User: The target is a fibronectin type-III domain-containing protein from Amniota.

Target sequence: GYIDRPKGLAFTAVDVDSIKIAWESPQGQVTGYRVTYSTPEDGIQELFPAPDGEDDTAELHGLRPGSEYTVYIVALHNDLESLPLIGTQTTGIHEIMSPGGHDSCSFL

Starting nanobody, numbered sequentially along the chain: QVQLVESGGGLVQAGGSLRLSCAASGFLVSKHNMYWYRQAPGKEREWVAAIFRRGGRTEYADSVKGRFTISRDNAKNTVYLQMNSLKPEDTAVYYCYVVEDGQYWGQGTQVTVSA

The predicted pose of the binder on its target:
């Protein structure tokens, strides 16, 4: 493809069933992104609605607790697609006896 | 070479304020999303705040919204975290973080909030 991949993938919020991601747009005009994520148990899922070209964050919901997700972000310019920006993040697990309600789970 | 150096941590009573600084070298803070994370004893590192390259937009973890403010000074190539209304649960080592050509963390600055 002729469009640079996004950069700077960061995981800004990690919970037991969700992950928030942030990235930096590539140089040049971007019309949208395709975000996919996978774990061996559930296979490949695609975020809908897809982020538009002005977005630089997204939140993945409905995730399996304690599971390692591989996240792929592809920048789009009309019919051109970049190579993916790739990262991994493990969702949290529920804490037993945590009266504060905060998810203080391991994010390894 | 990319380096991040945090400063401004210390001991403060609950309800007090601190301002943390993250001096950056090897890249321009205006060209990247910049982040603060923290790690309390016995816990995993957690995201606290972000300031985005695009438009200087800011975002915060729910636990700190309304109390913490991230900002940057492009002339000094420095990112700040203003922490107000501090609580004992804010006690942690605070880290500045950037993804440039790799992932870079500062060495951290300790914040301790006494009851």
């Amino acid at each position: 493809g002729y469009i640079d991949r996004p950069k700077g993938l960061a995981f800004t919020a990690v919970d037991v069933d969700s992950i928030k991601i942030a990235w930096e747009s590539p140089q040049g005009q971007v019309t949208g992104y395709r975000v996919t994520y996978s774990t061996p148990e559930d296979g490949i899922q695609e975020l809908f609605p897809a982020p538009d070209g002005e977005d630089d964050t997204a939140e993945l919901h409905g995730l399996r607790p304690g599971s390692e997700y591989t996240v792929y972000i592809v920048a789009l310019h009309n019919d051109l697609e970049s190579l993916p920006l790739i990262g991994t993040q493990t969702t949290g697990i529920h804490e037993i006896m945590s009266p504060g309600g905060h998810d203080s789970c391991s994010f390894l | 070479q990319v380096q991040l150096v945090e400063s401004g941590g210390g001991l403060v009573q609950a309800g007090g304020s601190l301002r943390l600084s993250c001096a950056a070298s090897g890249f321009l803070v205006s060209k990247h999303n910049m982040y603060w994370y923290r790690q309390a004893p016995g816990k995993e590192r957690e995201w606290v705040a972000a300031i985005f390259r695009r438009g200087g937009r800011t975002e915060y973890a729910d636990s700190v919204k309304g109390r913490f403010t991230i900002s940057r000074d492009n002339a000094k190539n420095t990112v700040y975290l203003q922490m107000n209304s501090l609580k004992p649960e804010d006690t942690a080592v605070y880290y500045c973080y950037v993804v440039e050509d790799g992932q870079y963390w500062g060495q951290g600055t300790q914040v301790t909030v006494s009851a």

Advisor: All structures and binding effects here are computed estimates, with no experimental test behind them.

User: Round one makes two substitutions in the nanobody, H32K and R57G. His32, in CDR1, hydrogen-bonds to and rests against the target's Glu24, while Arg57, in CDR2, forms a salt bridge with the target's Asp56. What happens?

Advisor: The variant ranks far worse than the starting design and has no reliable modelled placement. Glycine cannot form the salt bridge, and lysine may fit Glu24 poorly despite its complementary charge. Either could be responsible.

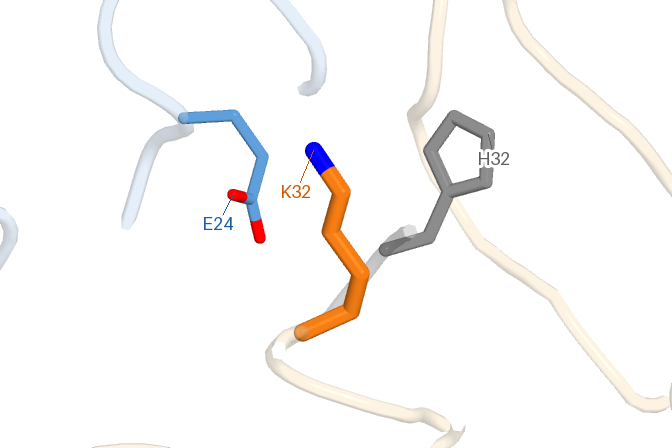
H32K beside the target's Glu24, with the old side chain gray, the new one orange and target residues blue. Throughout, dashed lines are the polar contacts of just the one model drawn; the text goes by what most predictions agree on, which may be fewer bonds.

User: What about F52A with R57S? Phe52, in CDR2, lies against the target's Ala22, Asp56 and Thr57.

Advisor: Predicted affinity falls sharply, and the pose becomes uncertain. An aromatic packing surface and a positive charge disappear together, probably loosening CDR2's hold on the area around the target's Asp56.

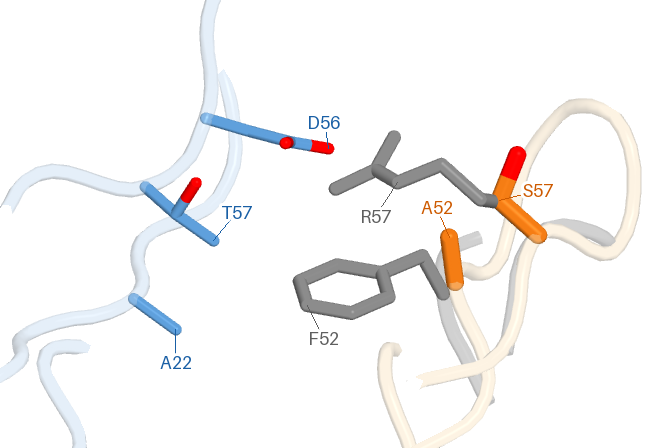
F52A and R57S, overlaid on the starting pose, near the target's Ala22, Asp56 and Thr57.

User: Suppose H32K comes with R57N, again changing the partners of the target's Glu24 and Asp56?

Advisor: That also ranks far worse, without a dependable pose. Asparagine can donate hydrogen bonds, but it is shorter than arginine and neutral, so it may be a poor stand-in. The His32 change could contribute too.

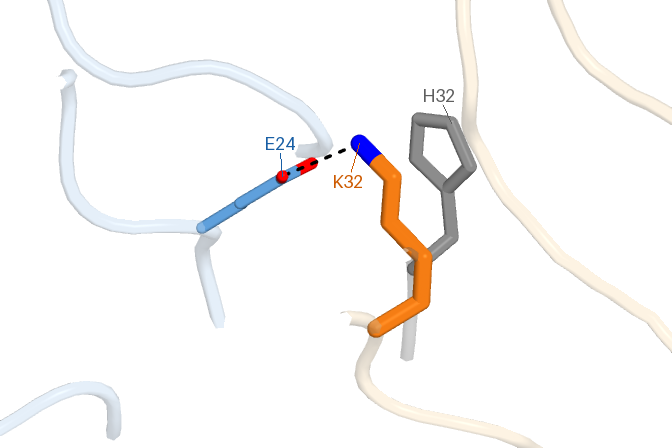
H32K next to the target's Glu24.

User: Next, R57N joins N33V. Asn33, in CDR1, hydrogen-bonds to the backbone of the target's Trp23. It also contacts the target's Glu24, including a backbone hydrogen bond.

Advisor: The result is a large fall in predicted affinity and no clear docking position. Valine has no side-chain amide to offer Trp23, though the missing salt bridge could equally explain the loss.

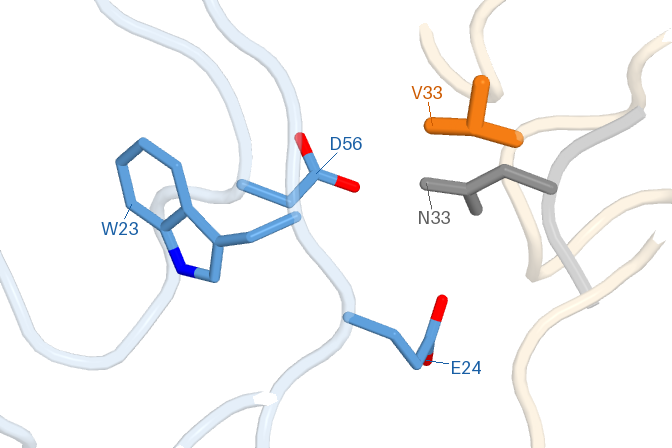
N33V among the target's Trp23, Glu24 and Asp56.

User: And N33M with R54L? Besides Asn33's bond to the target's Trp23, this involves CDR2's Arg54, which hydrogen-bonds to the backbone of the target's Gly53 and Glu54 and leans on the latter.

Advisor: This pair ranks far worse, and its binding mode is unresolved. Two hydrogen-bond donors become hydrophobic, which plausibly suits these polar, acidic target loops badly.

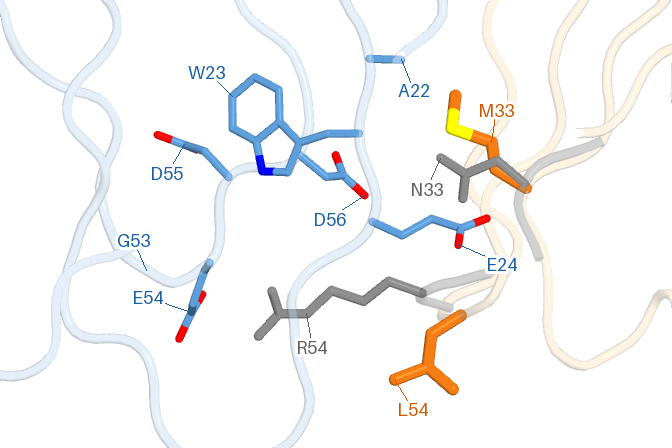
N33M and R54L, overlaid on the starting pose, near the target's Trp23, Glu24, Gly53 and Glu54.

User: Round six combines F52A with Y97L. Phe52 covers the target's Ala22, Asp56 and Thr57, whereas Tyr97, in CDR3, only grazes the target's Leu9 and Ala10.

Advisor: Predicted affinity falls steeply, with no trustworthy complex. Phe52 has the more substantial contacts, making its truncation the likelier cause, but Tyr97 might help support the nanobody's own binding face.

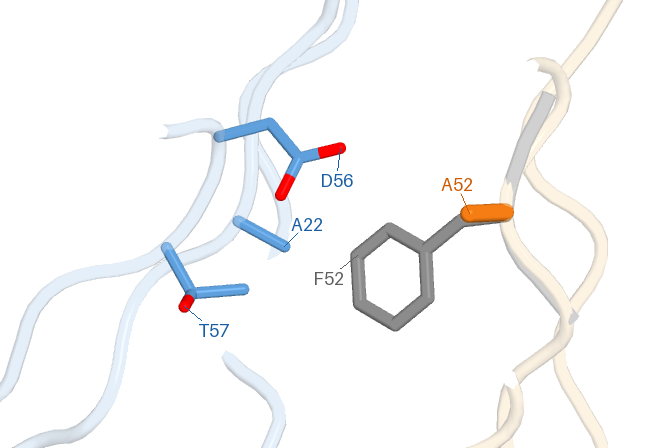
F52A, overlaid on the starting pose, by the target's Ala22, Asp56 and Thr57.

User: How do R54Y and Y97D fare? They replace the arginine bonded to the target's Gly53 and Glu54, and the tyrosine skimming its Leu9 and Ala10.

Advisor: They rank far worse, leaving the placement in doubt. Removing a positive charge and adding a negative one may be unfavorable against this acidic surface.

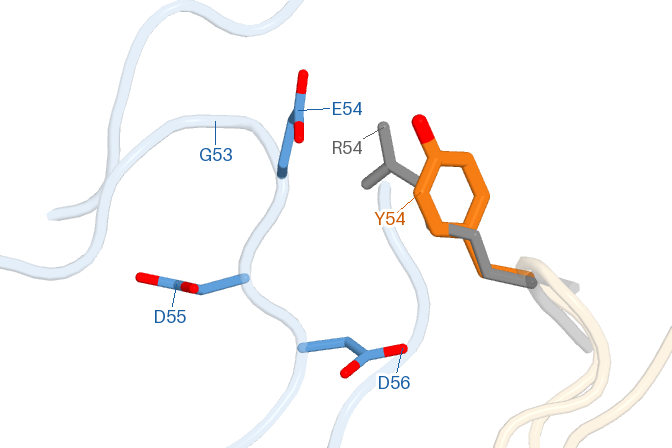
R54Y, overlaid on the starting pose, beside the target's Gly53, Glu54, Asp55 and Asp56.

User: Now K31D with R54K. Lys31, in CDR1, just brushes the target's Glu24, and Arg54 has those backbone bonds to the target's Gly53 and Glu54.

Advisor: This ranks better and becomes the current lead, carrying both substitutions forward. Asp31 still only brushes Glu24, and Lys54 lightly touches the target's Ser25, Gly53, Glu54 and Asp56. Arginine's backbone bonds therefore seem dispensable, at least with a positive charge retained. The contacts don't explain the gain.

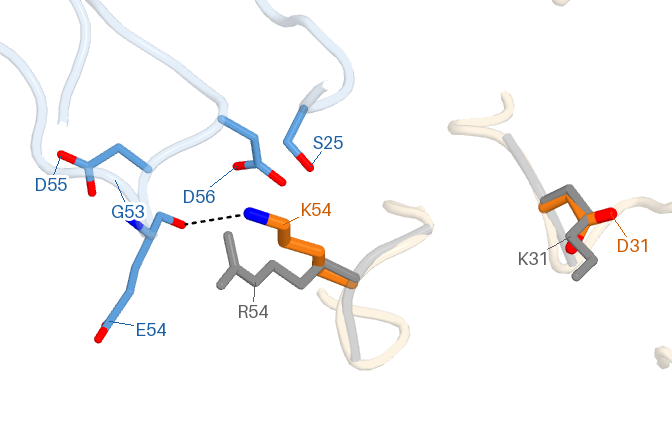
R54K and K31D, with the target's Ser25, Gly53, Glu54 and Asp56.

User: On that lead, what do K54H and R57M do? Lys54 has those light contacts, and Arg57 still pairs with the target's Asp56.

Advisor: Predicted affinity falls a long way, and no convincing pose emerges. Methionine is long but uncharged, and histidine is mostly neutral, so CDR2 probably loses much of its attraction to the acidic loop.

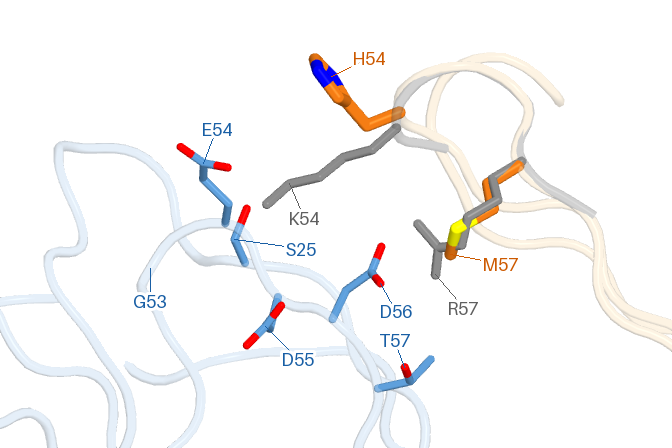
K54H and R57M, overlaid on the lead's pose, near the target's Glu54, Asp55 and Asp56.

User: Round ten pairs Y35F with K54S. Tyr35, in CDR1, sits against the target's Ala10 and Thr12, while Lys54 skirts the acidic loop.

Advisor: The pair ranks far worse, with an uncertain orientation. Keeping the aromatic ring is not enough in this combination. The missing hydroxyl, the missing lysine charge, or both may matter.

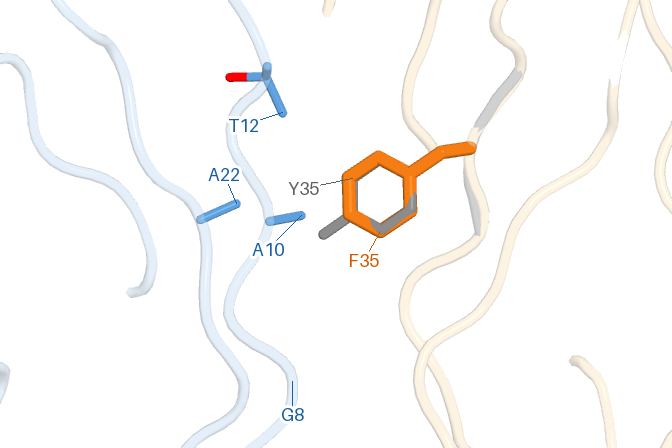
Y35F, overlaid on the lead's pose, by the target's Gly8, Ala10, Thr12 and Ala22.

User: What about Y35R with V99I? Tyr35 contacts the target's Ala10 and Thr12, and Val99, in CDR3, nestles against the target's Gly8.

Advisor: There is a large fall in predicted affinity, and the complex can't be placed reliably. A flexible, charged arginine probably suits these small, neutral strand residues poorly. Isoleucine's extra carbon might also crowd Gly8.

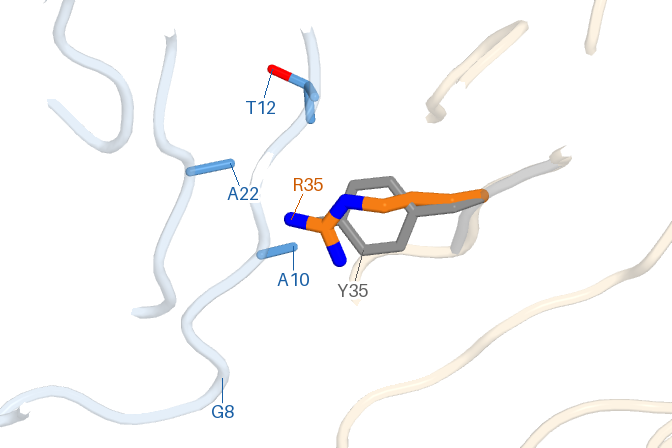
Y35R, overlaid on the lead's pose, facing the target's Ala10, Thr12 and Ala22.

User: Then comes E100L alone. Glu100, in CDR3, makes no consistent contact with the target.

Advisor: Predicted affinity rises, so Leu100 joins the current lead. It has no lasting target contact either, so direct interactions don't account for the gain. Less negative charge near an acidic target, or a change in CDR3's shape, are possibilities.

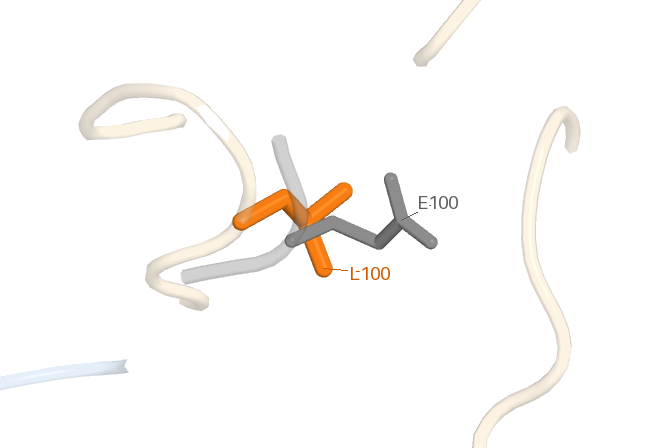
E100L, with no target residue close enough to draw.

User: Next are D31Y and F52S. Asp31 grazes the target's Glu24, and Phe52 rests on its Ala22, Asp56 and Thr57.

Advisor: This ranks far worse than the current lead and yields no credible pose. Serine, like alanine earlier, probably leaves a gap where the ring was, although the bulky Tyr31 may share the blame.

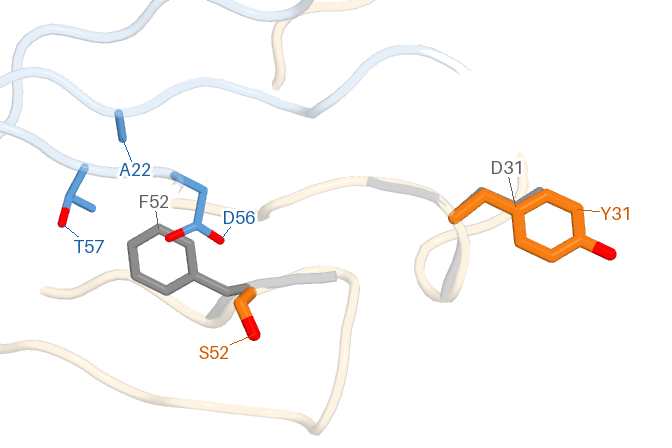
F52S and D31Y, overlaid on the lead's pose, with the target's Ala22, Asp56 and Thr57.

User: And R57F with V99I, changing the residues that meet the target's Asp56 and Gly8?

Advisor: Predicted affinity falls heavily, and the docking is ambiguous. Phenylalanine supplies bulk without a charge to pair with Asp56. That could be enough, so Ile99's own effect remains unclear.

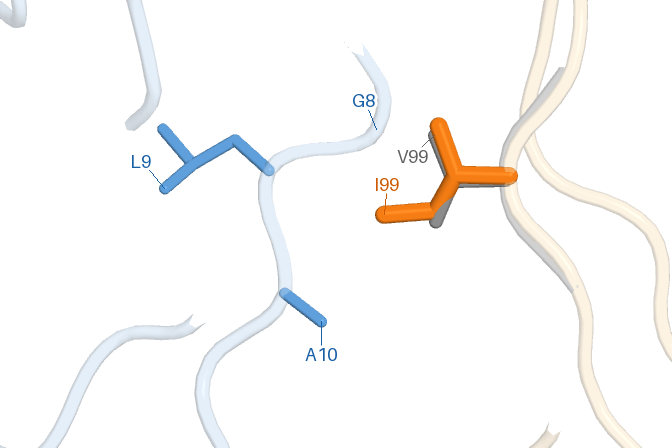
V99I, overlaid on the lead's pose, near the target's Gly8, Leu9 and Ala10.

User: Round fifteen is R53S with G102E. Arg53, in CDR2, lies against the target's Glu24 and hydrogen-bonds to both the backbone and side chain of its Ser25. Gly102, in CDR3, has no regular target contact.

Advisor: The variant ranks better, and both substitutions enter the current lead. Neither Ser53 nor Glu102 keeps a steady contact with the target, so Arg53's bonds appear expendable. The contacts give no reason for the gain, and the added negative charge argues against a simple rule about net charge.

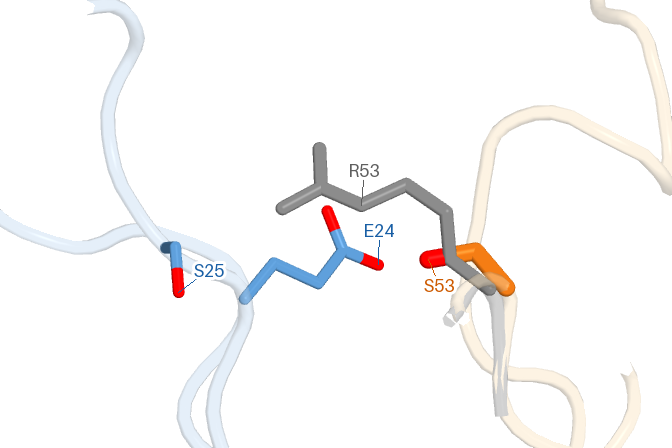
R53S near the target's Glu24 and Ser25.

User: What does Y35S do by itself? In this lead, Tyr35 lies across the target's Ala10, Thr12 and Ala22.

Advisor: It ranks far worse, with no well-defined pose, and here the loss belongs to one position. Serine keeps a hydroxyl but probably cannot fill the space over those small residues.

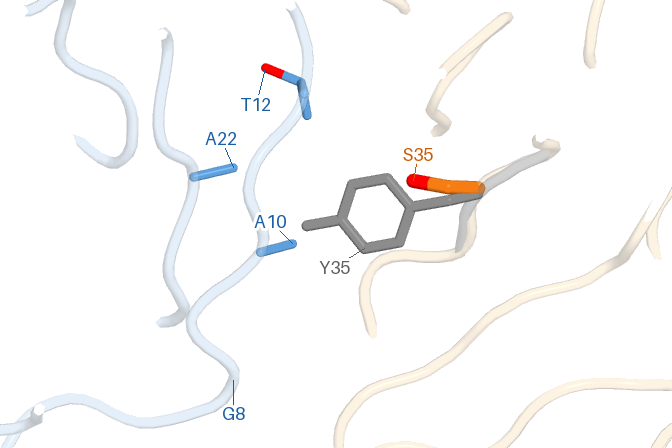
Y35S, overlaid on the lead's pose, opposite the target's Ala10, Thr12 and Ala22.

User: Suppose that tyrosine and the arginine paired with the target's Asp56 change together, as Y35I and R57L?

Advisor: Predicted affinity again falls sharply, and the arrangement is unreliable. These hydrophobic replacements presumably reproduce neither tyrosine's flat shape and reach nor arginine's charge.

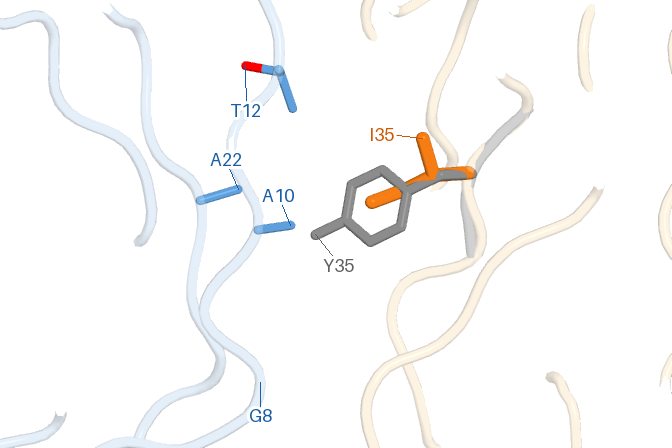
Y35I, overlaid on the lead's pose, near the target's Ala10, Thr12 and Ala22.

User: And R57A alone, at the salt bridge to the target's Asp56?

Advisor: Far worse is how it ranks, with no secure placement. Losing this side chain is enough by itself, which suggests the salt bridge is an anchor and fits every earlier loss involving Arg57.

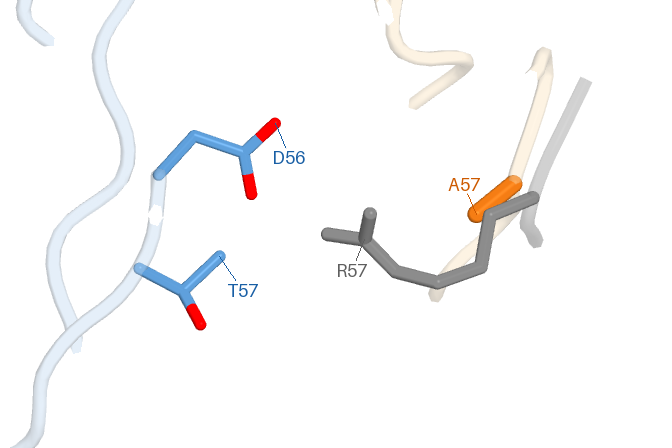
R57A beside the target's Asp56 and Thr57.

User: What about H32N alone? His32 still hydrogen-bonds to and presses against the target's Glu24.

Advisor: Predicted affinity falls greatly, and the pose is no longer dependable. Asparagine can hydrogen-bond, as can lysine, but both lack a ring. The site may need histidine's particular combination of shape and bonding geometry.

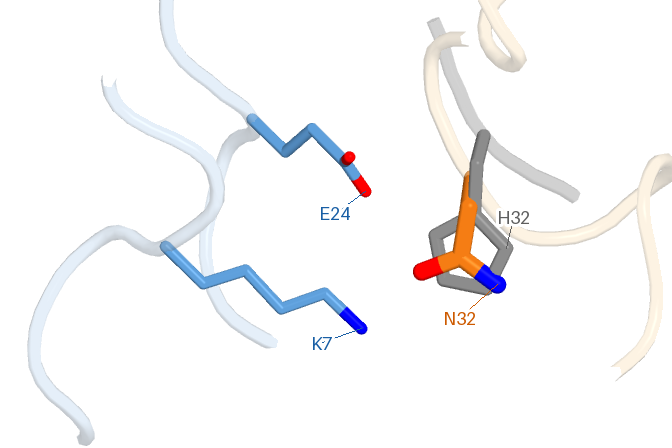
H32N with the target's Lys7 and Glu24.

User: Which design is best overall?

Advisor: The lead from round fifteen, carrying K31D, R53S, R54K, E100L and G102E. It ranks far better than the start and has a confidently predicted interface, in which Lys54 hydrogen-bonds to the target's Ser25.

Final sequence: QVQLVESGGGLVQAGGSLRLSCAASGFLVSDHNMYWYRQAPGKEREWVAAIFSKGGRTEYADSVKGRFTISRDNAKNTVYLQMNSLKPEDTAVYYCYVVLDEQYWGQGTQVTVSA

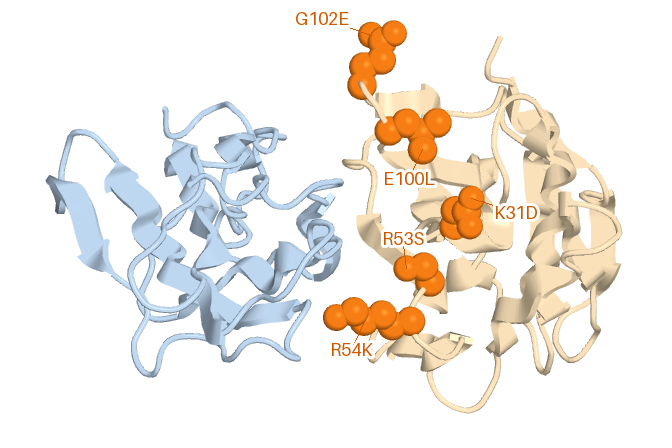
The final complex, with the target pale blue, the nanobody pale orange and side chains that differ from the start as orange spheres.

User: So what does this target want from a binder?

Advisor: The predictions most clearly favor three nanobody residues, each supported by a single substitution: positively charged Arg57 against the target's Asp56, the hydrogen-bonding ring of His32 against its Glu24, and aromatic Tyr35 across its Ala10, Thr12 and Ala22.

Paired substitutions give weaker support for the nanobody's aromatic Phe52, the amide of Asn33, a positive charge at position 54 and compact Val99. The modelled interface also uses three untested nanobody residues: Tyr37 bonds to the backbone of the target's Phe11, Trp47 covers its Thr12 and Ala13, and Glu59 forms a salt bridge with its Lys20.

The predictions favor preserving this core and varying the periphery, such as nanobody positions 31, 53, 100 and 102. They disfavor neutralizing Arg57, shrinking the aromatic side chains or trading His32's ring for another polar group.